Antibody substitutions against the anti-sigma F factor antagonist

The target is the anti-sigma F factor antagonist from Eubacteriales: MKFELARSGNLLIVQVAGELDHHFADEIRMRIDAEIMKPPVRNILFDFNRLSFMDSSGIGMIMGRYKKIKALGGKAWIICNNPNATRILEMSGVFKFIEKCRDVHDAV

The starting antibody Fv is: VH: EVQLVQSGAEVKKPGSSVKVSCKASGYTDTDYWLHWVRQAPGQGLEWIGEIYPGSGVTNYNQKFKDRATLTVDKSTSTAYMELSSLRSEDTAVYYCAREPDTDEGEAPFDIWGQGTLVTVSS VL: DIQMTQSPSSVSASVGDRVTITCKASQGIFNYVAWYQQKPGKSPKLLIYAGNNLQSGVPSRFSDSGSGTDFTLTISSLQPEDFATYFCQQILLEHSTFGGGTKVEIK

Predicted starting complex, target first:
């Protein structure tokens, strides 16, 4: 699993490649939360185009960050253009709460 | 040590409104979601909505969106749930409950108020 | 919304019995379930959540198990103070949805 964080104004962009499981969920969670504590972050975008696998820890991590962003009055988005990542996220029900988008220009 | 203390029981007529208070004591932190849940006699628990006291951000169950209003007064550490256009089926015990800030998903509700009975009768 | 279906609606058991209460989710929720105890005239009390995370002060005779859609709360040796109604809750997605409850009666 590999991930990268980037900022665009008040938007935190989280790119994840490979498998997001319980081994890595704690590390990525800590890094995201550190960035959310820094103004002016209010919104989050997860880029899962290179995501190959995700378990319950990954889903929990996503939903927990959604709750933190919502508490700030912000929004969350998921970029998900590959079929495998789309299927995982659709089956979990995440898209009922987090908006799917095609690329970063659709967010905000 | 942390307690949620709710206002007393109310008897209301159909068509009126009720405003239930929920005061946090022994804890002044506003970094948690406060939920409102009701329980009709002999029935299960029904979620009404949530508010984040620190920011005032609210979310509502669609069923209650047009009738429920959640607010907070940070100076008194008191949250309010107002339900309008009351009907007999709104007779229930209304609870406030705390969802602590956690790292995964929705967290369970670890502290509950004692409940406020609202009776709607003609 | 994710529906949580509890069974049985009530159970009668003797002190010392092993009691199991089941909850079924309308879709997979992994192990994201919580269990509450509610005594008559009292508010619900959180017991356990997400695969044996026992709340402080809750006796070790309470345990939970299951993943996916089928979940079980177990009381290994029923005590007189365990007379109550028990609720499950899914804690994966908004909104907080609860099971219908299971009333445990002693005797």
């Amino acid at each position: 699993m590999k991930f990268e964080l980037a900022r665009s104004g008040n938007l935190l962009i989280v790119q994840v490649a490979g498998e997001l499981d319980h081994h890595f969920a704690d590390e990525i969670r800590m890094r995201i939360d550190a960035e959310i504590m820094k103004p002016p972050v209010r919104n989050i975008l997860f880029d899962f185009n290179r995501l190959s696998f995700m378990d319950s820890s990954g889903i929990g991590m996503i939903m927990g960050r959604y709750k933190k962003i919502k508490a700030l009055g912000g929004k969350a988005w998921i970029i998900c253009n590959n079929p495998n990542a789309t299927r995982i996220l659709e089956m979990s029900g995440v898209f009922k709460f987090i908006e799917k988008c095609r690329d970063v220009h659709d967010a905000v | 040590e942390v307690q949620l203390v709710q206002s007393g029981a109310e008897v209301k007529k159909p068509g009126s409104s009720v405003k239930v208070s929920c005061k946090a004591s022994g804890y002044t932190d506003t970094d948690y979601w406060l939920h409102w849940v009701r329980q009709a006699p002999g029935q299960g628990l029904e979620w009404i909505g949530e508010i984040y006291p620190g920011s005032g951000v609210t979310n509502y169950n669609q069923k209650f969106k047009d009738r429920a209003t959640l607010t907070v007064d940070k100076s008194t550490s008191t949250a309010y749930m107002e339900l309008s256009s009351l009907r007999s089926e709104d007779t229930a015990v209304y609870y406030c409950a705390r969802e602590p800030d956690t790292d995964e998903g929705e967290a369970p509700f670890d502290i509950w108020g004692q409940g406020t009975l609202v009776t709607v009768s003609s | 919304d994710i529906q949580m279906t509890q069974s049985p609606s009530s159970v009668s058991a003797s002190v010392g019995d092993r009691v199991t209460i089941t909850c079924k989710a309308s879709q997979g929720i992994f192990n994201y379930v919580a269990w509450y105890q509610q005594k008559p005239g009292k508010s619900p009390k959180l017991l356990i959540y997400a695969g044996n995370n026992l709340q402080s002060g809750v006796p070790s005779r309470f345990s939970d198990s299951g993943s996916g859609t089928d979940f079980t709360l177990t009381i290994s040796s029923l005590q007189p103070e365990d007379f109550a109604t028990y609720f499950c809750q899914q804690i994966l997605l908004e909104h907080s949805t609860f099971g219908g409850g299971t009333k445990v009666e002693i005797k």

The site is mostly helical. It includes basic target residues (R29, R65, K67, K68, K70), small ones (S56, G60, A71) and hydrophobic ones (I59, M61, M63, I88, M91, F97). Antibody residues carry the prefix VH or VL, and unprefixed residues belong to the target. Numbering is sequential along each chain.

Each variant is compared with the parent, the best design so far. All structures and binding effects here come from computation, not experiment.

1. Problem: Should VH S55K + VL F30L go into the affinity-maturation round? VH S55 in CDR-H2 hydrogen-bonds to the backbone of A71, and VL F30 in CDR-L1 rests against S56 and I59. Solution: No; the pair seems to undermine predicted binding severely. The variant has no reliable pose, so its contacts cannot show which substitution is responsible.

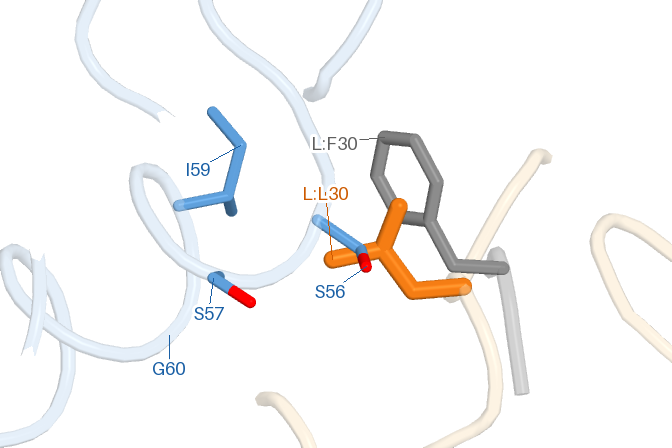
VL F30L, with the variant laid onto the parent's pose, shows the old side chain in gray, the new one in orange and target S56, S57, I59 and G60 in blue. Here and below, any dashes link polar atoms that lie close in one sampled model; some don't hold up in repeat predictions, and the text doesn't count them.

2. Problem: What's the binding outcome of VH E104D, in CDR-H3, where the glutamate forms a salt bridge with R29? Solution: No meaningful shift is predicted, and the parent stays. Aspartate keeps the bridge, which suggests that either acid serves here. Elsewhere, VL E94 loses its bridge to K67.

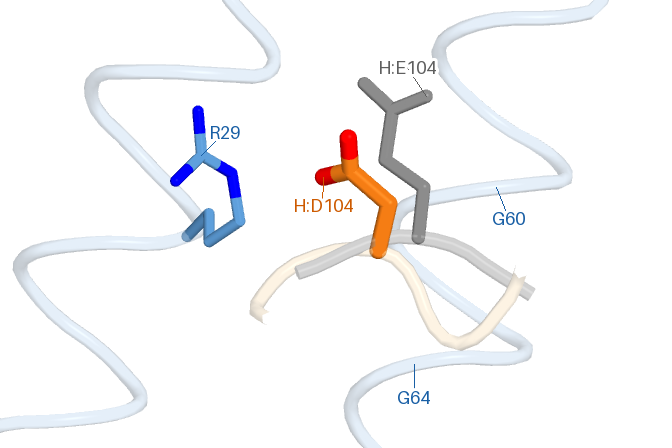
VH E104D is shown with target R29, G60 and G64.

3. Problem: Is VH V57H likely to be harmful to binding? This CDR-H2 valine lies against K70. Solution: Yes, the prediction is weaker binding. No dependable pose emerges, but a larger, more polar ring may fit poorly beside the lysine.

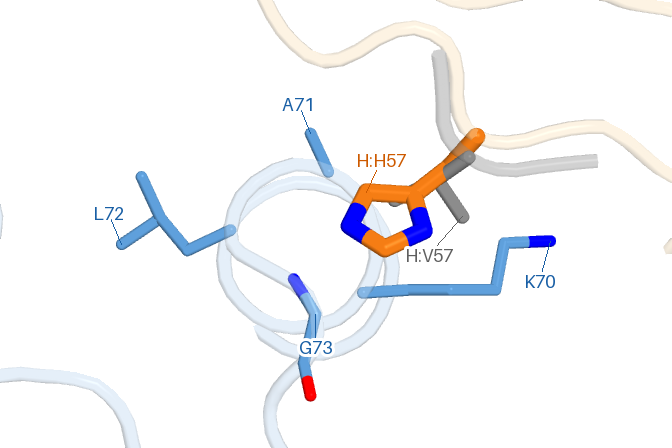
VH V57H is shown with target K70, A71, L72 and G73.

4. Problem: Should VH S55I, which replaces the serine bonded to the A71 backbone, go into the maturation round? Solution: No; computed binding falls sharply. The variant cannot be placed with confidence. Isoleucine has no hydroxyl and adds branched bulk, either of which could explain the loss.

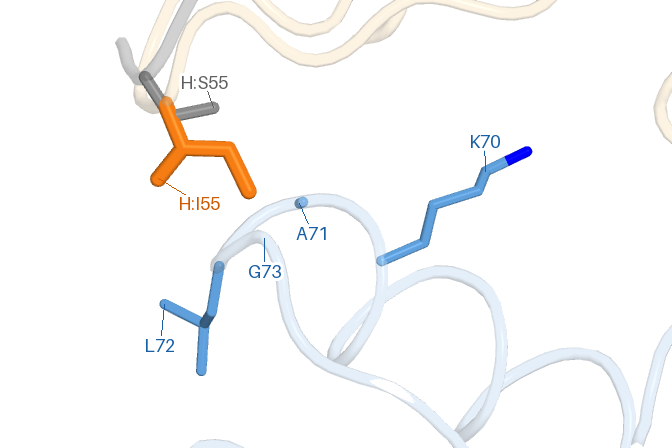
VH S55I, laid onto the parent's pose, is shown with target K70, A71, L72 and G73.

5. Problem: What's the binding outcome of VH Y52K, at a CDR-H2 tyrosine that leans on A71? Solution: A large predicted reduction. The pose is uncertain, but the substitution plausibly removes a flat packing surface while bringing positive charge toward a lysine-rich helix.

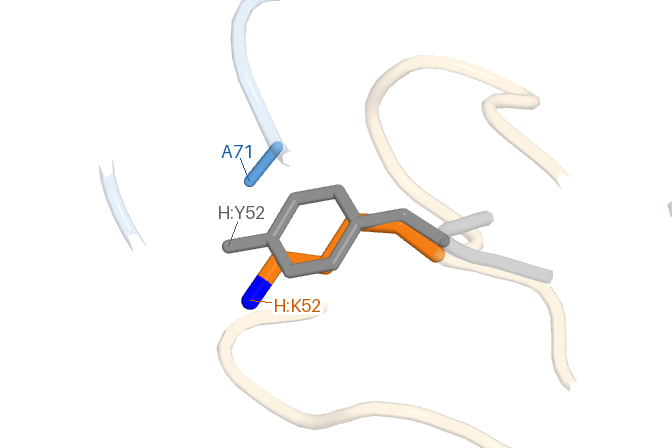
VH Y52K is shown with target A71.

6. Problem: Is VH W33T likely to harm binding? The CDR-H1 tryptophan lies across K67, K70 and A71. Solution: Yes, it is predicted to be very harmful. There is no trustworthy pose to inspect, though threonine is probably too small to cover the lysines' hydrocarbon stems as the indole does.

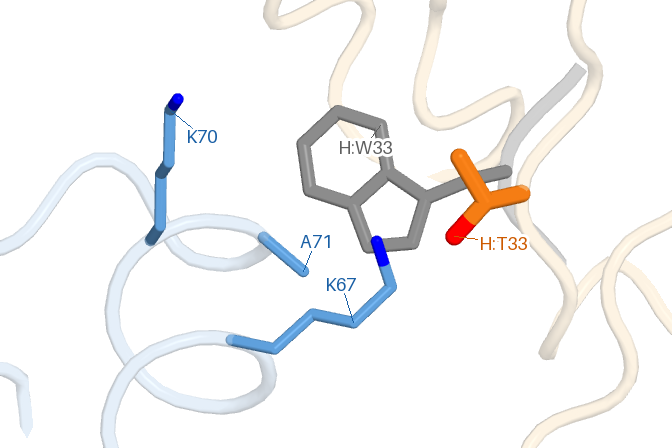
VH W33T is shown with target K67, K70 and A71.

7. Problem: Should VH A107Q go into the maturation round? This CDR-H3 alanine makes no consistent contact with the target. Solution: Yes; it seems to boost predicted binding, and the variant becomes the parent. Glutamine lies against K67 and hydrogen-bonds to it, while VL E94 loses its salt bridge to that lysine. The longer polar side chain probably spans a gap that alanine cannot.

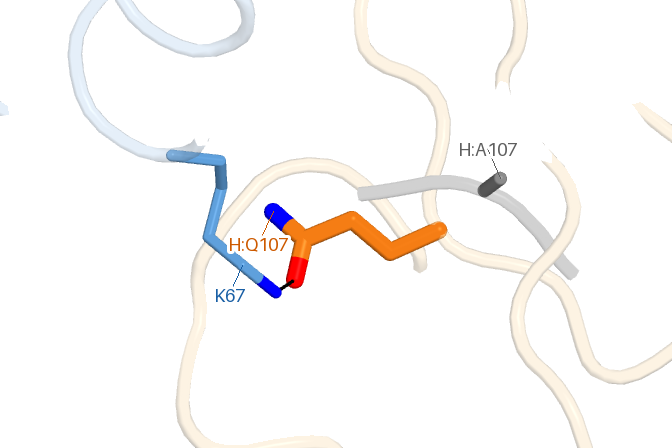
VH A107Q is shown with target K67.

8. Problem: What's the binding outcome of VL Y32F + VL E94D? VL Y32 in CDR-L1 hydrogen-bonds to the S56 backbone and touches G60. VL E94 in CDR-L3 hydrogen-bonds to Y66, forms a salt bridge with K70, and packs against both and F97. Solution: A predicted reduction. Phenylalanine touches S56 without the hydrogen bond, and aspartate keeps only F97. Lost polar contacts are a likely cause, but the cost cannot be assigned to either substitution.

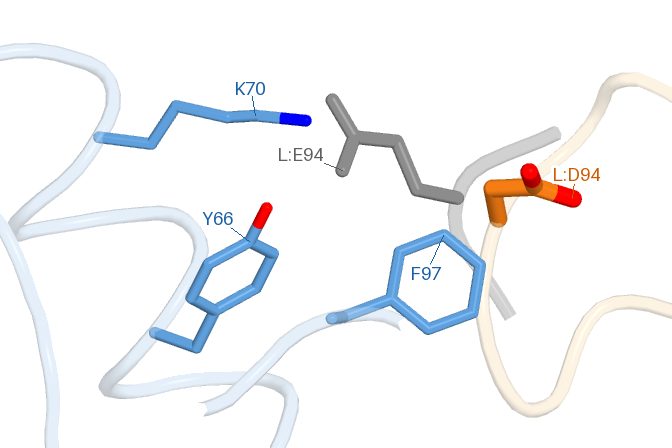
VL E94D is shown with target Y66, K70 and F97.

9. Problem: Is VL G28T likely to harm binding? The CDR-L1 glycine only grazes M91 and S92. Solution: No, it is predicted to be beneficial and is carried forward. Threonine settles against M91, and VL F30 gains contact with I88 and S92. The added side chain may help seat the loop on this largely nonpolar patch.

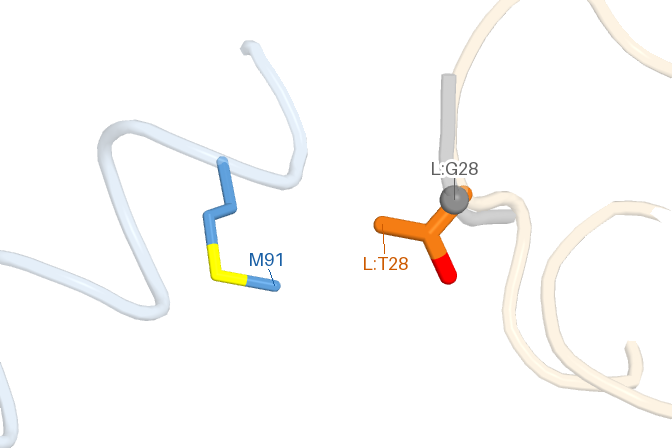
VL G28T is shown with target M91.

10. Problem: Should VL Q27S go into the maturation round? This CDR-L1 glutamine hydrogen-bonds to the backbone of M91 and S92. Solution: No; it seems to undermine modelled binding. Serine merely brushes M91 and is probably too short to reach those backbone groups.

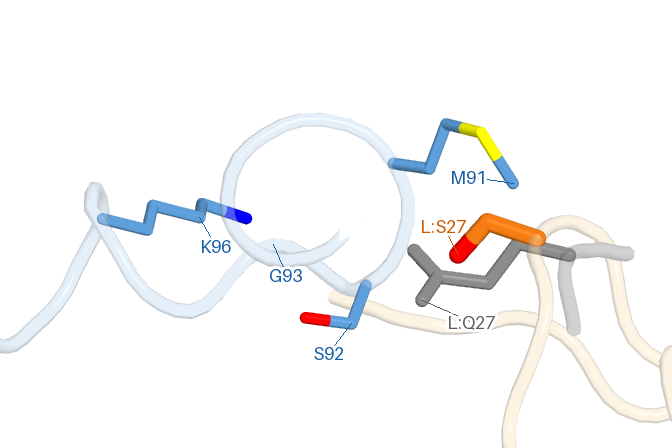
VL Q27S is shown with target M91, S92, G93 and K96.

11. Problem: What's the binding outcome of VH E104D + VL E94P? VH E104 pairs with R29 but sits near the like-charged D26, while VL E94 bonds to Y66 and K70 and touches F97. Solution: A predicted improvement, and both substitutions enter the parent. Aspartate, still near D26, bridges R29 and R65 and contacts G60 and M61. Proline nestles against M63, Y66 and F97, while VH E50 loses its bridge to K70. Nonpolar packing and the added bridge may both help. VH E104D alone looks neutral in an earlier parent, but proline is never tested alone, so the credit stays with the pair.

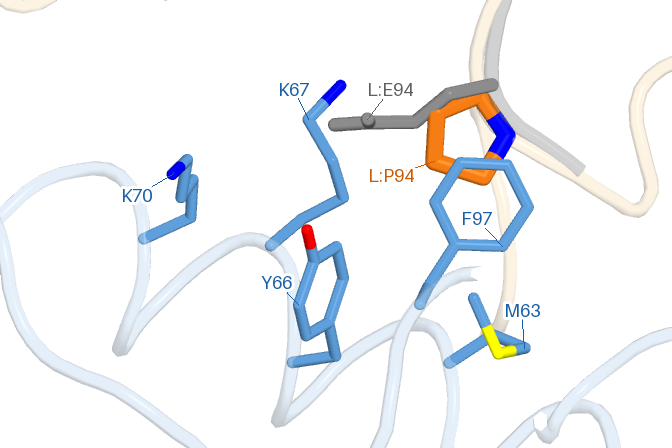
VL E94P is shown with target M63, Y66, K67, K70 and F97.

12. Problem: Is VH W33Q + VH D104W likely to harm binding? VH W33 covers K67, K70 and A71, and VH D104 bridges R29 and R65. Solution: Yes, the predicted harm is large. Glutamine retains only K67. The new tryptophan touches A25, D26, R29, G60 and M61 but cannot form salt bridges. Its packing apparently fails to offset the combined losses, whose separate costs are unknown.

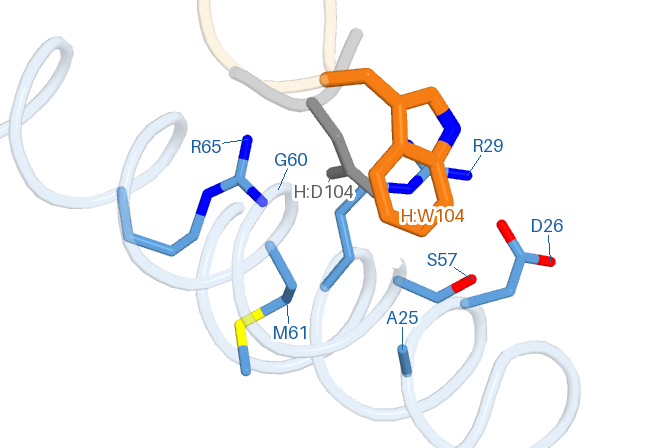
VH D104W is shown with target A25, D26, R29, S57, G60, M61 and R65.

13. Problem: Should VL T28Y, at the threonine resting on M91, go into the maturation round? Solution: Optional; predicted binding seems unaffected, and the parent keeps threonine. Tyrosine also rests on M91, suggesting that extra bulk is tolerated but adds little.

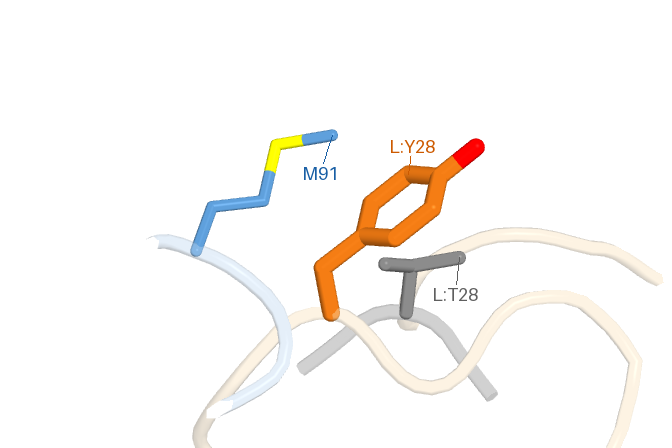
VL T28Y is shown with target M91.

14. Problem: What's the binding outcome of VL F30L alone? The phenylalanine now contacts S56, I59, I88 and S92. Solution: A large reduction in computed binding. Leucine holds S56 and I59 but loses I88 and S92, and a regained bridge from VH E50 to K70 does not compensate. The ring's reach probably lets it span both helical segments.

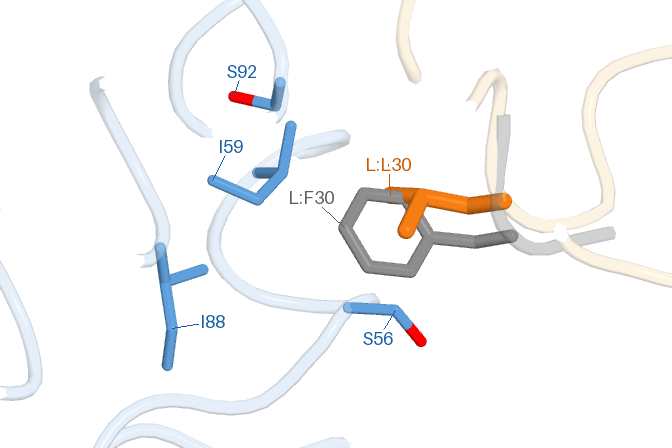
VL F30L is shown with target S56, I59, I88 and S92.

15. Problem: Is VH V57R likely to harm binding? In this parent the valine only skims K70, A71 and G73. Solution: Yes, it is expected to be harmful. Arginine's contacts are just as faint. Elsewhere, VH E50 switches from K67 to K70 and VL Y32 loses its bond to S56. As with histidine, a larger, more basic side chain may sit poorly near the lysines, though the local contacts do not explain the loss.

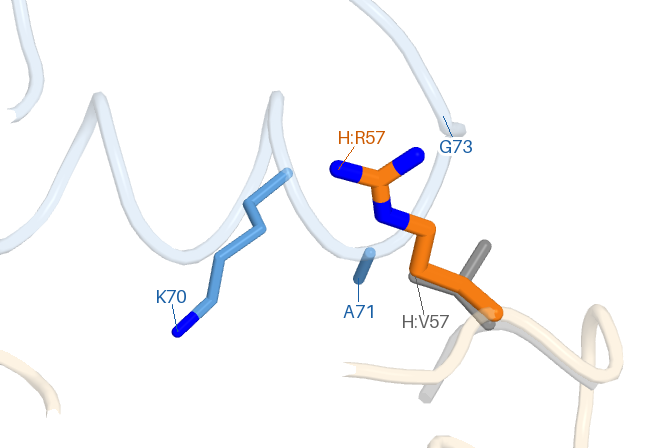
VH V57R is shown with target K70, A71 and G73.

16. Problem: Should VH G105E + VL Y32W go into the maturation round? VH G105 in CDR-H3 makes a backbone-to-backbone hydrogen bond with G60, and VL Y32 bonds to the S56 backbone and touches G60. Solution: No; predicted binding drops steeply. Tryptophan preserves the tyrosine's contacts, while glutamate pairs with R29 and touches G60 but loses the backbone bond. Glycine may be needed for a close approach, although the larger VL ring could also contribute.

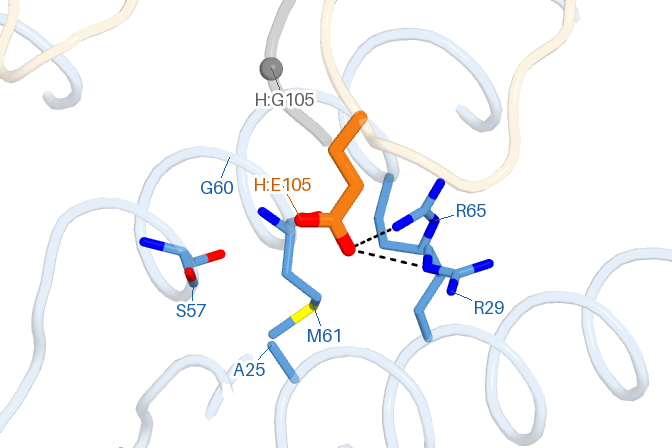
VH G105E, with the parent laid onto the variant's pose, is shown with target A25, R29, S57, G60, M61 and R65.

17. Problem: What's the binding outcome of VL F30M, at the ring that meets S56, I59, I88 and S92? Solution: A large predicted reduction. Methionine keeps only S56, while VL T28 loses M91 and VL P94 loses Y66. Together with leucine, this suggests that hydrophobicity cannot stand in for a broad, rigid ring.

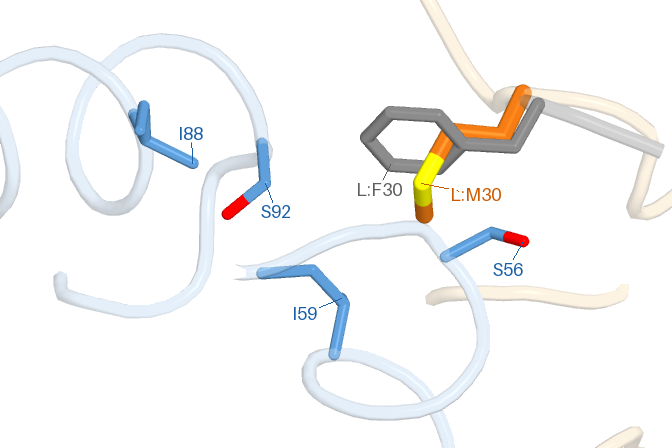
VL F30M is shown with target S56, I59, I88 and S92.

18. Problem: Is VL Y32S likely to harm binding? The tyrosine bonds to the S56 backbone and lies over G60. Solution: Yes, it is predicted to be very harmful. Serine makes no lasting target contact, VL F30 loses I88 and S92, and VH D103 comes near the like-charged D33. A hydroxyl apparently helps only when the side chain is long enough to deliver it.

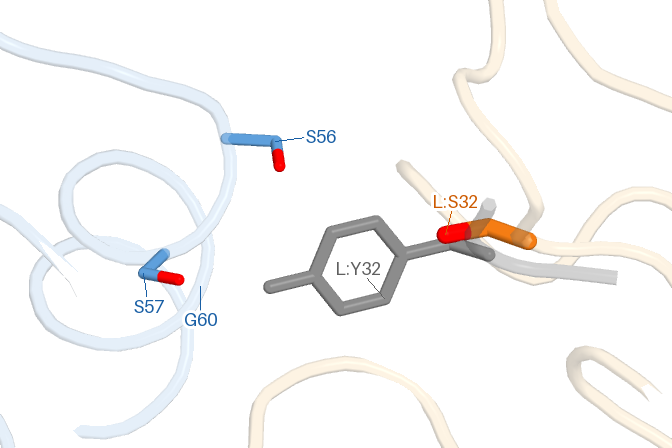
VL Y32S is shown with target S56, S57 and G60.

The best design is variant 11, which carries VH E104D + VH A107Q + VL G28T + VL E94P. It is predicted to bind far better than the starting antibody, and its interface is modelled with confidence.

Its sequence is: VH: EVQLVQSGAEVKKPGSSVKVSCKASGYTDTDYWLHWVRQAPGQGLEWIGEIYPGSGVTNYNQKFKDRATLTVDKSTSTAYMELSSLRSEDTAVYYCAREPDTDDGEQPFDIWGQGTLVTVSS VL: DIQMTQSPSSVSASVGDRVTITCKASQTIFNYVAWYQQKPGKSPKLLIYAGNNLQSGVPSRFSDSGSGTDFTLTISSLQPEDFATYFCQQILLPHSTFGGGTKVEIK

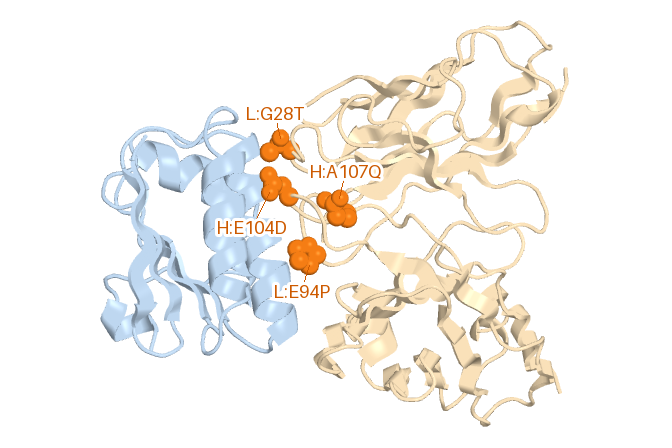
The whole final complex shows the target in pale blue and the antibody in pale orange, with side chains that differ from the start as orange spheres.

On the basic part of this target, the predictions favor acids supported by aromatic packing. VH E50, VH E99 and VH E106 pair with K67, VH D101 with K68, and VH D104 with R29 and R65. VH W33 and VH Y52 supply broad rings around A71, whose backbone takes a hydrogen bond from the small VH S55. Glutamine is favored over alanine at VH 107, although its K67 contact is not evident in the final model.

On the more hydrophobic part, they favor phenylalanine at VL 30, threonine or tyrosine at VL 28 against M91, and VL L93 and VL P94 against M63 and F97, with the proline supported only in combination with VH D104. Hydrogen bonds to the target backbone appear to call for the reach of VL Q27 and VL Y32, and possibly the compactness of VH G105.

The predictions argue against shrinking the interface aromatics, shortening VL Q27, or placing bulkier or basic side chains in CDR-H2 beside the target's lysines.